Designing a nanobody against a Flavobacteriaceae lipocalin family protein

The site on this lipocalin family protein from Flavobacteriaceae mixes aspartates and glutamates with aromatic rings, many of them tyrosines, across its strands and loops. Carboxylates are costly to bury without a charged or hydrogen-bonding partner, while rings offer surface for close packing. A binder has to accommodate both side by side.

Target sequence: MKQLTRIFLALSIGIFFSCTSDDDSTSPSLSNAELIIGSWTWTAQSENGVTEDLSNCNLLETYVYNGTQAEQTDYYGDACDQSYSSTENYSIDGNILTFSDVDDETDFYSEEIIELNATTLKLKYVETYQSETFTYIDTYTKIN

Starting nanobody: EVQLVESGGGLVQAGGSLRLSCVASGITLKFHPNAWYRQPPGNERDWVATIHSKSTEYADSVKGRFTVSRDNAKNTLYLQMNSLEPEDTATYYCWDKRPRIWGQGTLVTVSS

Co-folded model of the target and the binder:
């Protein structure tokens, strides 16, 4: 459950690690469309830079991208032991991820991929309504 | 502020009907999955129904009795509840996927 709370912005510290090893890579870098394929769990969210708590049931959610469709499984009930799954069509153009209904692609929405590597997916969604702007960032972790 | 505000709850006899409304501000409902959940007294929230564009899904316990719909011009999500049973007594919440937010809830009490 999300509640609007005024909290002082926590400093985010970006830690950059340089890796200096002999690589024998013969492949070009993977595209966002290739990297997103697989299973992910939801691990963090923020609204306008303010981190929001995830529930125990939210931490169980899974997100599976197969190349053309994304399947989300949500959990509910007293022990988070009941679930339902829903499926959307998706496409990626550069860093823009677009979702639509499987039976009606005329209604769609997009998110910006702001981070995607072998372990982490961050999606940014910006809503503007009646001249107000709200920025949401969701972080997902690859399931091994 | 981004908000979902439910209304239409109340006391109804078993076998009766109610229509719940959820008015959104600060977001546009039409593009995203939206849902109804309910929280029976003393229990956690249970999923009731989801709508995304033309697609709808229902929990088994409400199939055939409840209908989710949306009026995009009014930016409003609805839940039509027919053939109500005492087990449908709960606080009903609307939910939106983008952003992921909840309404404040509206109480439905079904008396036998």
């Amino acid at each position: 459950m999300k509640q609007l709370t005024r909290i002082f912005l926590a400093l985010s510290i970006g830690i950059f690690f340089s890796c200096t090893s002999d690589d024998d890579s013969t492949s070009p870098s993977l595209s966002n469309a290739e990297l997103i394929i697989g299973s992910w769990t939801w691990t963090a969210q923020s609204e306008n830079g303010v981190t929001e708590d995830l529930s125990n049931c939210n931490l169980l959610e899974t997100y599976v991208y197969n190349g053309t469709q994304a399947e989300q499984t949500d959990y509910y009930g007293d022990a988070c032991d009941q679930s339902y799954s829903s499926t959307e069509n998706y496409s990626i153009d550069g860093n823009i991820l677009t979702f639509s209904d499987v039976d009606d692609e005329t209604d769609f929405y997009s998110e910006e991929i702001i981070e995607l590597n072998a372990t982490t997916l961050k999606l940014k969604y910006v809503e503007t309504y009646q001249s107000e702007t709200f920025t949401y960032i969701d972080t997902y972790t690859k399931i091994n | 502020e981004v908000q979902l505000v439910e209304s239409g709850g109340g006391l109804v006899q078993a076998g009766g009907s109610l229509r719940l409304s959820c008015v959104a501000s600060g977001i546009t409902l039409k593009f995203h999955p939206n849902a109804w959940y309910r929280q029976p007294p003393g229990n956690e929230r249970d999923w009731v129904a989801t709508i995304h564009s033309k697609s709808t899904e229902y929990a088994d316990s409400v199939k055939g009795r409840f209908t989710v719909s949306r009026d995009n011009a009014k930016n409003t999500l609805y839940l039509q509840m027919n053939s109500l049973e005492p087990e449908d007594t709960a606080t009903y919440y609307c939910w939106d996927k983008r952003p992921r937010i909840w309404g404040q809830g509206t109480l439905v009490t079904v008396s036998s």

Numbering is sequential along each chain, rather than by an antibody scheme. All structures and binding changes described here are computed predictions, not measurements. Mutations are always in the nanobody, and each candidate is made from and compared with the running best, initially the starting design.

1. T28S+S53F+S55T is predicted to be very harmful. In the starting design, CDR2 residues Ser53 and Ser55 hydrogen-bond to an acidic target loop, the first to Asp104 and Asp107, the second to Asp101. Thr28 in CDR1 only grazes target Glu127. Phenylalanine cannot replace a hydroxyl's bonds, but the candidate has no reliable pose, so the cause is uncertain. The starting design stays.

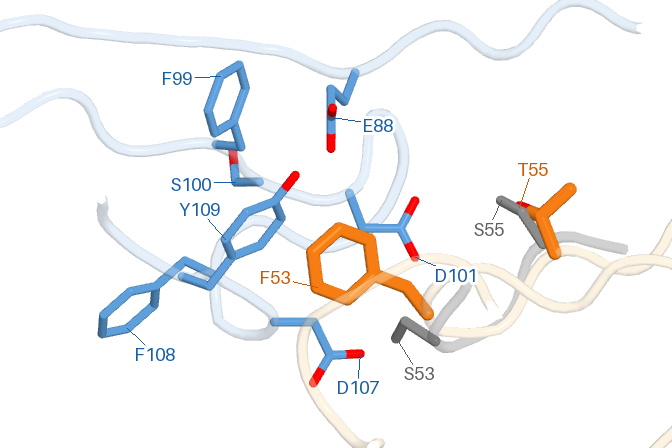
S53F and S55T near target Asp101, Asp107 and Tyr109, with old side chains gray, new ones orange and target residues blue. Throughout, dashed lines are the polar contacts of just the one model drawn; some don't hold up in repeat predictions, and the text doesn't count them.

2. F31I+R98L+P99V gives a predicted loss and is dropped. Ile31 in CDR1 packs against target Asp107, Phe108 and Tyr109, and Val99 in CDR3 adds target Tyr125 to its contact with Tyr136. Leu98 keeps the arginine's packing but gives up its salt bridges to target Glu111 and Asp138. The extra packing probably fails to compensate for leaving those acids without their partner.

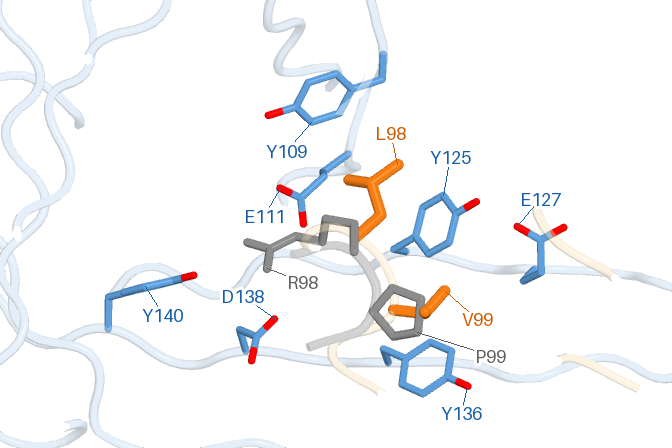
R98L and P99V beside target Glu111, Tyr125, Tyr136 and Asp138.

3. H32P+S53R+R100L is expected to be a much weaker binder and is set aside. CDR1's His32 had packed on target Tyr109 and hydrogen-bonded to Tyr125, while CDR3's Arg100 lay against target Trp42 and bonded to Tyr63 and Tyr140. Those side chains go, along with the Ser53 hydroxyl. No dependable pose emerges to show which change matters.

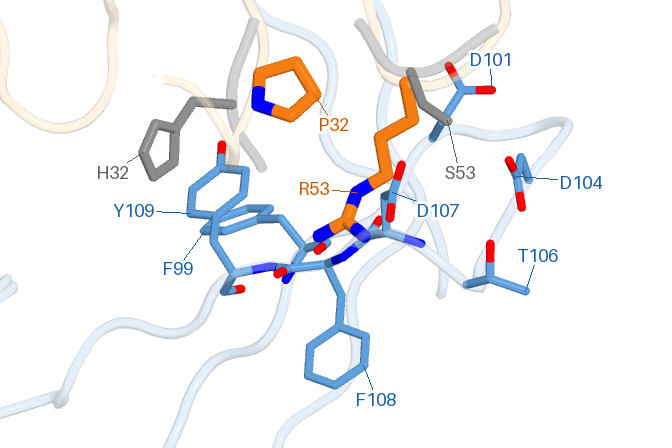
S53R and H32P overlaid on the earlier pose, near target Asp101, Asp104, Asp107 and Tyr109.

4. G26S+T28N+S53K is predicted to impair binding severely, leaving the starting design in place. CDR1's Gly26 and Thr28 had only brushed the target near Glu127. Lysine at 53 seems a natural match for the target's aspartates, but it is much longer than the serine that bonded to them. The pose is too uncertain to say whether that is the problem.

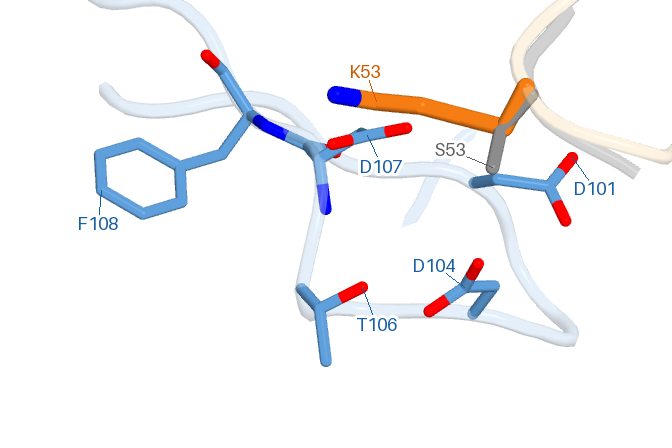
S53K overlaid on the earlier pose, near target Asp101, Asp104 and Asp107.

5. S55T+P99A+R100L brings a predicted gain and becomes the running best. Leu100 trades the arginine's hydrogen bonds for packing on target Trp42 and Gln45, Ala99 still meets target Tyr136, and Thr55 leaves target Asp101 to skim Ser85 and Ser86. The nanobody shifts, adding contacts from its Ser25, Ile27 and Thr28. Its Lys97 now pairs with target Glu61 and Asp74 instead of Glu88. The benefit may come from this resettling as a whole. S55T and R100L each appeared in an earlier loss, so a losing combination need not condemn its members.

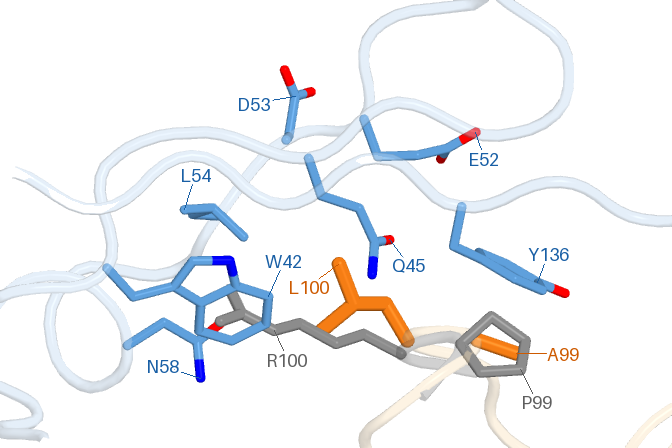
R100L and P99A near target Trp42, Gln45 and Tyr136, with the old binder overlaid on the new pose.

6. I27Y+K97R produces a large predicted loss and is discarded. CDR1's Ile27 had packed against target Glu127 and Tyr136. CDR3's Lys97 had rested on target Trp42, paired with Glu61 and Asp74, and hydrogen-bonded to Tyr63. Arginine preserves the charge, but its broad end may fit poorly there, or Tyr27 may be too bulky. Without a trustworthy pose, both remain guesses.

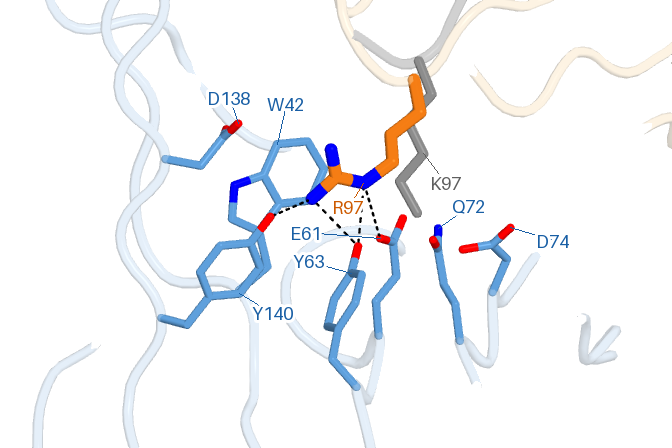
K97R among target Trp42, Glu61, Tyr63 and Asp74.

7. G26L+I27P is predicted to be strongly harmful and is not kept. Leu26 finds no lasting contact, and Pro27 merely grazes target Tyr129 in place of the isoleucine's packing. The pose moves, and the nanobody's Glu1, Val2 and Ser25 lose contacts with target Glu132, Phe134 and Tyr129. Removing a flexible glycine and adding a rigid proline plausibly distorts the start of CDR1.

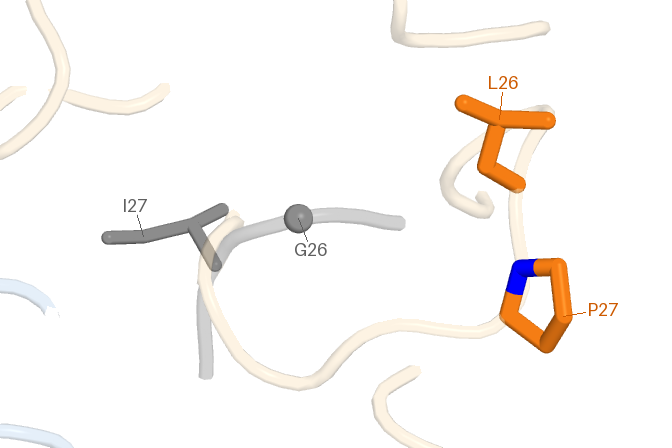
I27P and G26L, with the old binder overlaid on the new pose and no target residue close enough to draw.

8. F31Y+H32R+S53R is expected to bind far more weakly, so the running best stands. The nanobody's Phe31 and His32 had covered target Phe108, Tyr109 and Tyr125, and its Ser53 had bonded to target Asp101. All three replacements are larger and might crowd this region, though no credible pose is available to check.

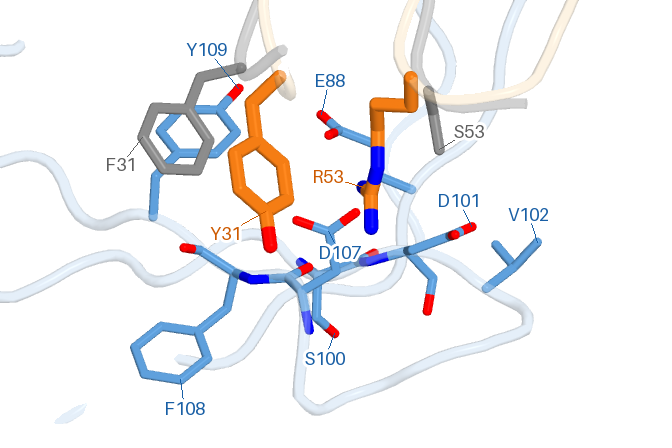
F31Y and S53R overlaid on the earlier pose, near target Asp101, Asp107, Phe108 and Tyr109.

9. K30E+T55S+L100R is predicted to impair binding greatly and is dropped. CDR1's Lys30 had formed a salt bridge with target Asp107, which glutamate would be expected to repel. The other two mutations restore starting residues, removing the leucine that packed on target Trp42 and Gln45. The candidate cannot be placed reliably, and the charge reversal cannot be separated from the reversions.

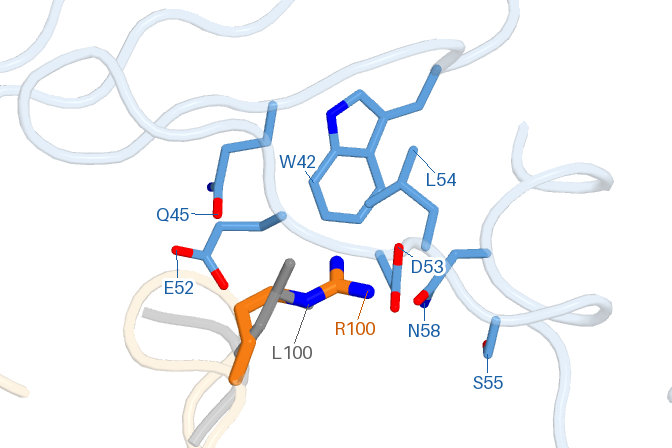
L100R overlaid on the earlier pose, near target Trp42, Gln45 and Leu54.

10. T28S+H32S leads to a steep predicted loss and goes no further. Ser28 keeps the backbone hydrogen bond to target Glu127 but loses the threonine's second bond. Ser32 makes no sustained contact where histidine packed on target Tyr109 and Tyr125. The nanobody's Arg98 also loses its bridge to target Asp138. Trimming these side chains appears to loosen contacts beyond CDR1 itself.

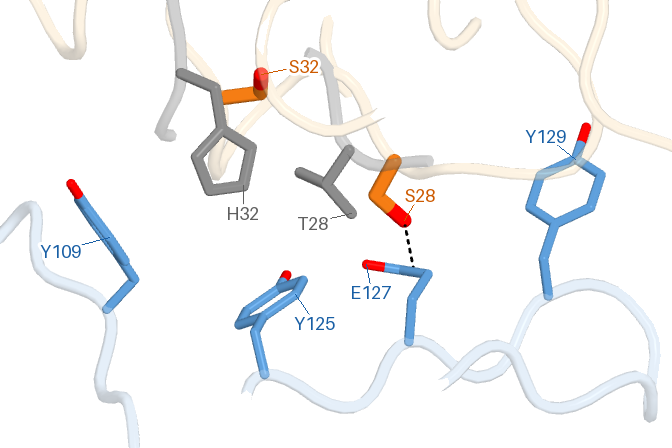
T28S and H32S near target Tyr109, Tyr125 and Glu127.

11. A99G+L100I is expected to be a far weaker binder and is not carried forward. Glycine removes the methyl group that met target Tyr136 and makes CDR3 more flexible. Isoleucine branches closer to the backbone than the leucine that lay on target Trp42 and Gln45. Either could unsettle the loop, but there is no convincing pose to explain the effect of such small changes.

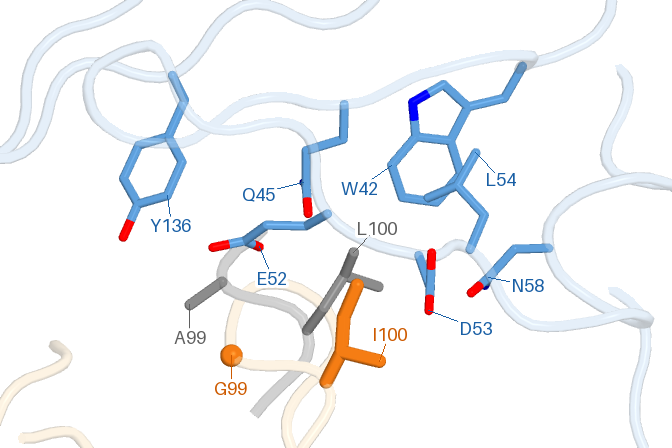
L100I and A99G near target Trp42, Gln45 and Tyr136.

12. G26F+T28L+K97E is predicted to be highly harmful, and the running best is unchanged. Glu97 still packs on target Trp42 and finds a hydrogen bond to Gln72, but it puts negative charge beside Glu61 and Asp74, where lysine made salt bridges. Leu28 loses the bonds to target Glu127, and Phe26 makes only glancing contact. Repulsion is a likely contributor, alongside the weakened hold of CDR1.

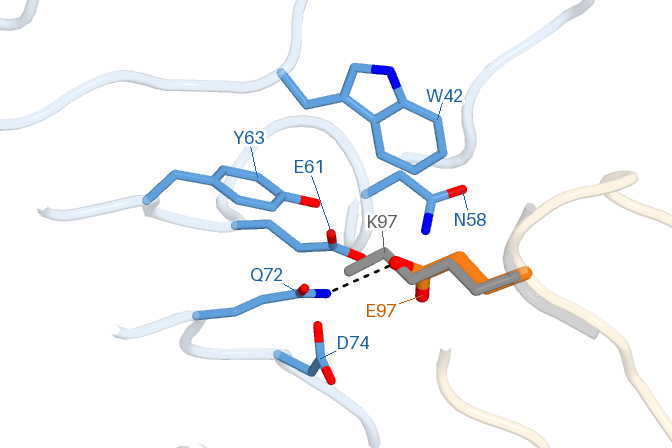
K97E beside target Trp42, Glu61, Gln72 and Asp74.

13. K30R+H52F is predicted to improve binding and takes over as the running best. Arg30 preserves the salt bridge to target Asp107. In CDR2, His52 had packed against and hydrogen-bonded to target Ser86, whereas Phe52 gives up the bond and spreads across Tyr84, Ser86 and Glu88. Broader packing on this strand is a reasonable explanation, although neither mutation is tested alone.

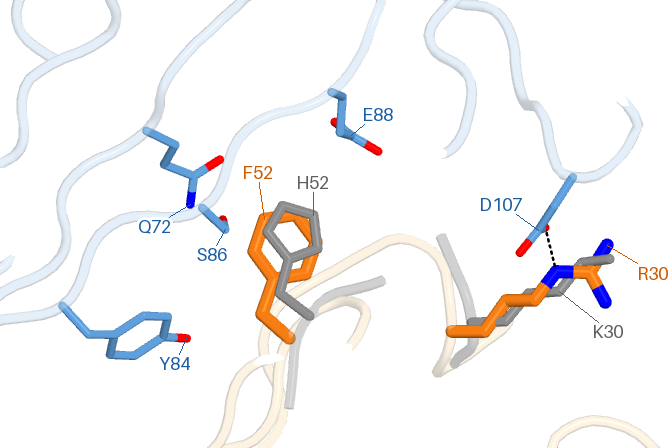
H52F and K30R near target Tyr84, Ser86, Glu88 and Asp107.

14. T28S+F31H results in a large predicted loss and is set aside. The nanobody's Thr28 had bonded to target Glu127, and its Phe31 had packed against target Phe108 and Tyr109. A smaller, more polar histidine may suit those rings less well. However, the pose is unresolved, and T28S has featured only in losing candidates, so either mutation could be responsible.

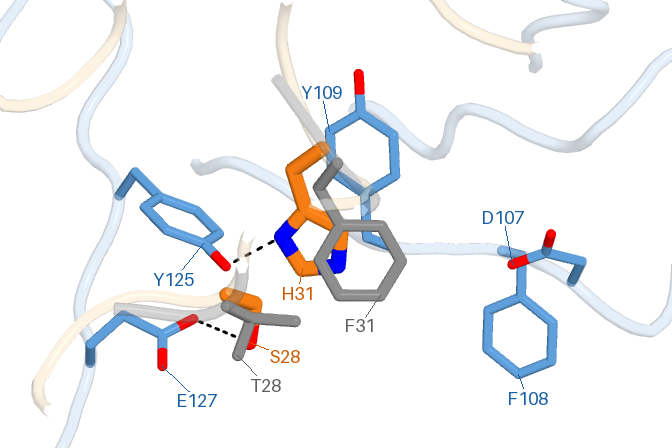
F31H and T28S near target Phe108, Tyr109 and Glu127.

15. W95Q+A99I is predicted to impair binding sharply and is discarded. Neither tryptophan nor glutamine at CDR3 position 95 holds a contact with the target, and Ile99 meets target Tyr136 as alanine did. The pose shifts, and the nanobody's Ile27 and Phe31 lose some packing while other contacts form. The contacts do not clearly explain the loss. Trp95 may support the loop from within, or isoleucine may be too large.

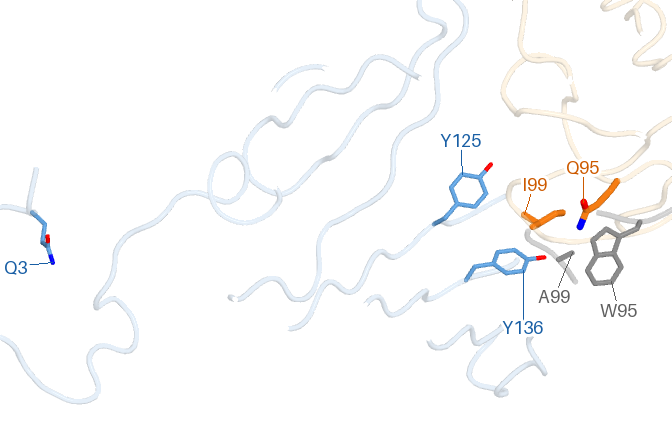
A99I and W95Q with target Gln3, Tyr125 and Tyr136.

16. G26L+K97L+A99V is expected to be a much weaker binder, so the running best remains. Leucine at 97 cannot reproduce lysine's salt bridges to target Glu61 and Asp74 or its hydrogen bond to Tyr63. Leaving these groups unpartnered could be costly, but positions 26 and 99 also gain bulk, and no reliable pose distinguishes the effects.

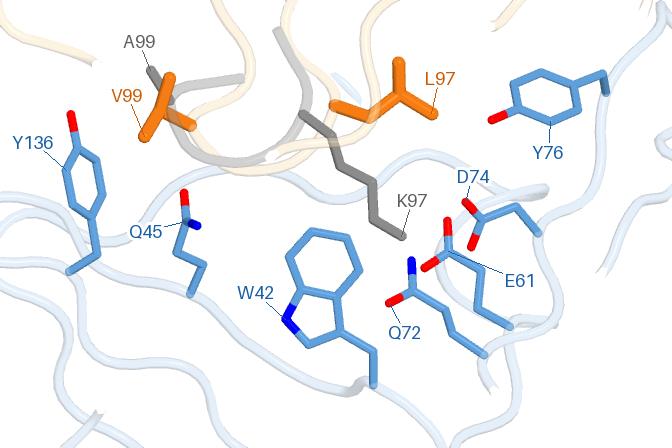
K97L and A99V overlaid on the earlier pose, near target Trp42, Glu61, Asp74 and Tyr136.

17. S53F+E57G is predicted to be helpful and becomes the running best. Ser53 had offered a hydrogen bond to target Asp101, whereas Phe53 packs across Glu88, Ser100, Asp101, Asp107 and Tyr109. In CDR2, Gly57 gives up most of the glutamate's contact with target Tyr84, to which the nanobody's Phe52 gains a backbone hydrogen bond. S53F was part of the loss in candidate 1, so its value may depend on the shifted pose or the accompanying mutations.

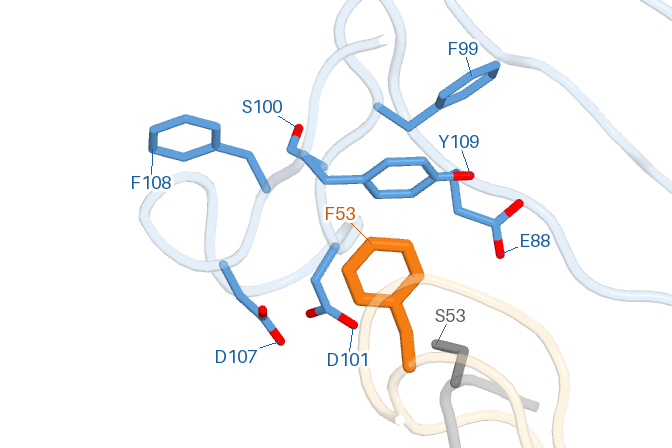
S53F among target Glu88, Ser100, Asp101, Asp107 and Tyr109.

The best design overall carries K30R+H52F+S53F+S55T+E57G+P99A+R100L. It has a confidently modelled interface and is predicted to bind far better than the starting nanobody.

Final nanobody: EVQLVESGGGLVQAGGSLRLSCVASGITLRFHPNAWYRQPPGNERDWVATIFFKTTGYADSVKGRFTVSRDNAKNTLYLQMNSLEPEDTATYYCWDKRALIWGQGTLVTVSS

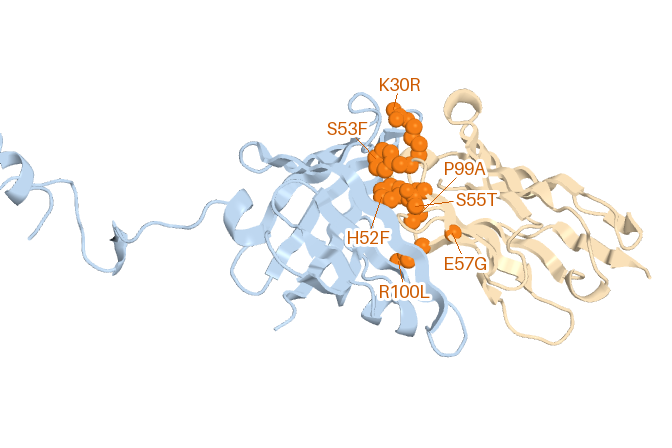
The final complex, with the target pale blue, the binder pale orange and side chains that differ from the start shown as orange spheres.

The predictions favor positive charges placed at particular target acids: the binder's Lys97 at Glu61 and Asp74, its Arg98 at Glu111 and Asp138, and its lysine or arginine at 30 facing Asp107. Binder Lys54 adds a bridge to target Asp101. An acidic surface does not welcome positive charge everywhere, since every candidate with lysine or arginine at 53 brings a predicted loss.

Between these charges, the predictions favor close packing. In the final pose, binder Phe52 and Phe53 cover the strands around target Glu88 and Tyr109, binder Phe31 also meets Tyr109, and binder Thr55 lies against target Tyr84 and Ser86. A small alanine at 99 suits target Tyr136, and leucine at 100 suits target Trp42 and Gln45. Binder Thr28 holds target Glu127 through hydrogen bonds.

The predictions argue against removing or reversing the charges at binder positions 30, 97 and 98, and against replacing its Gly26, Ile27, Thr28, His32 or Trp95, even where direct contact is slight. Because all mutations are made in combination, these preferences are inferences about residues working together in a particular pose.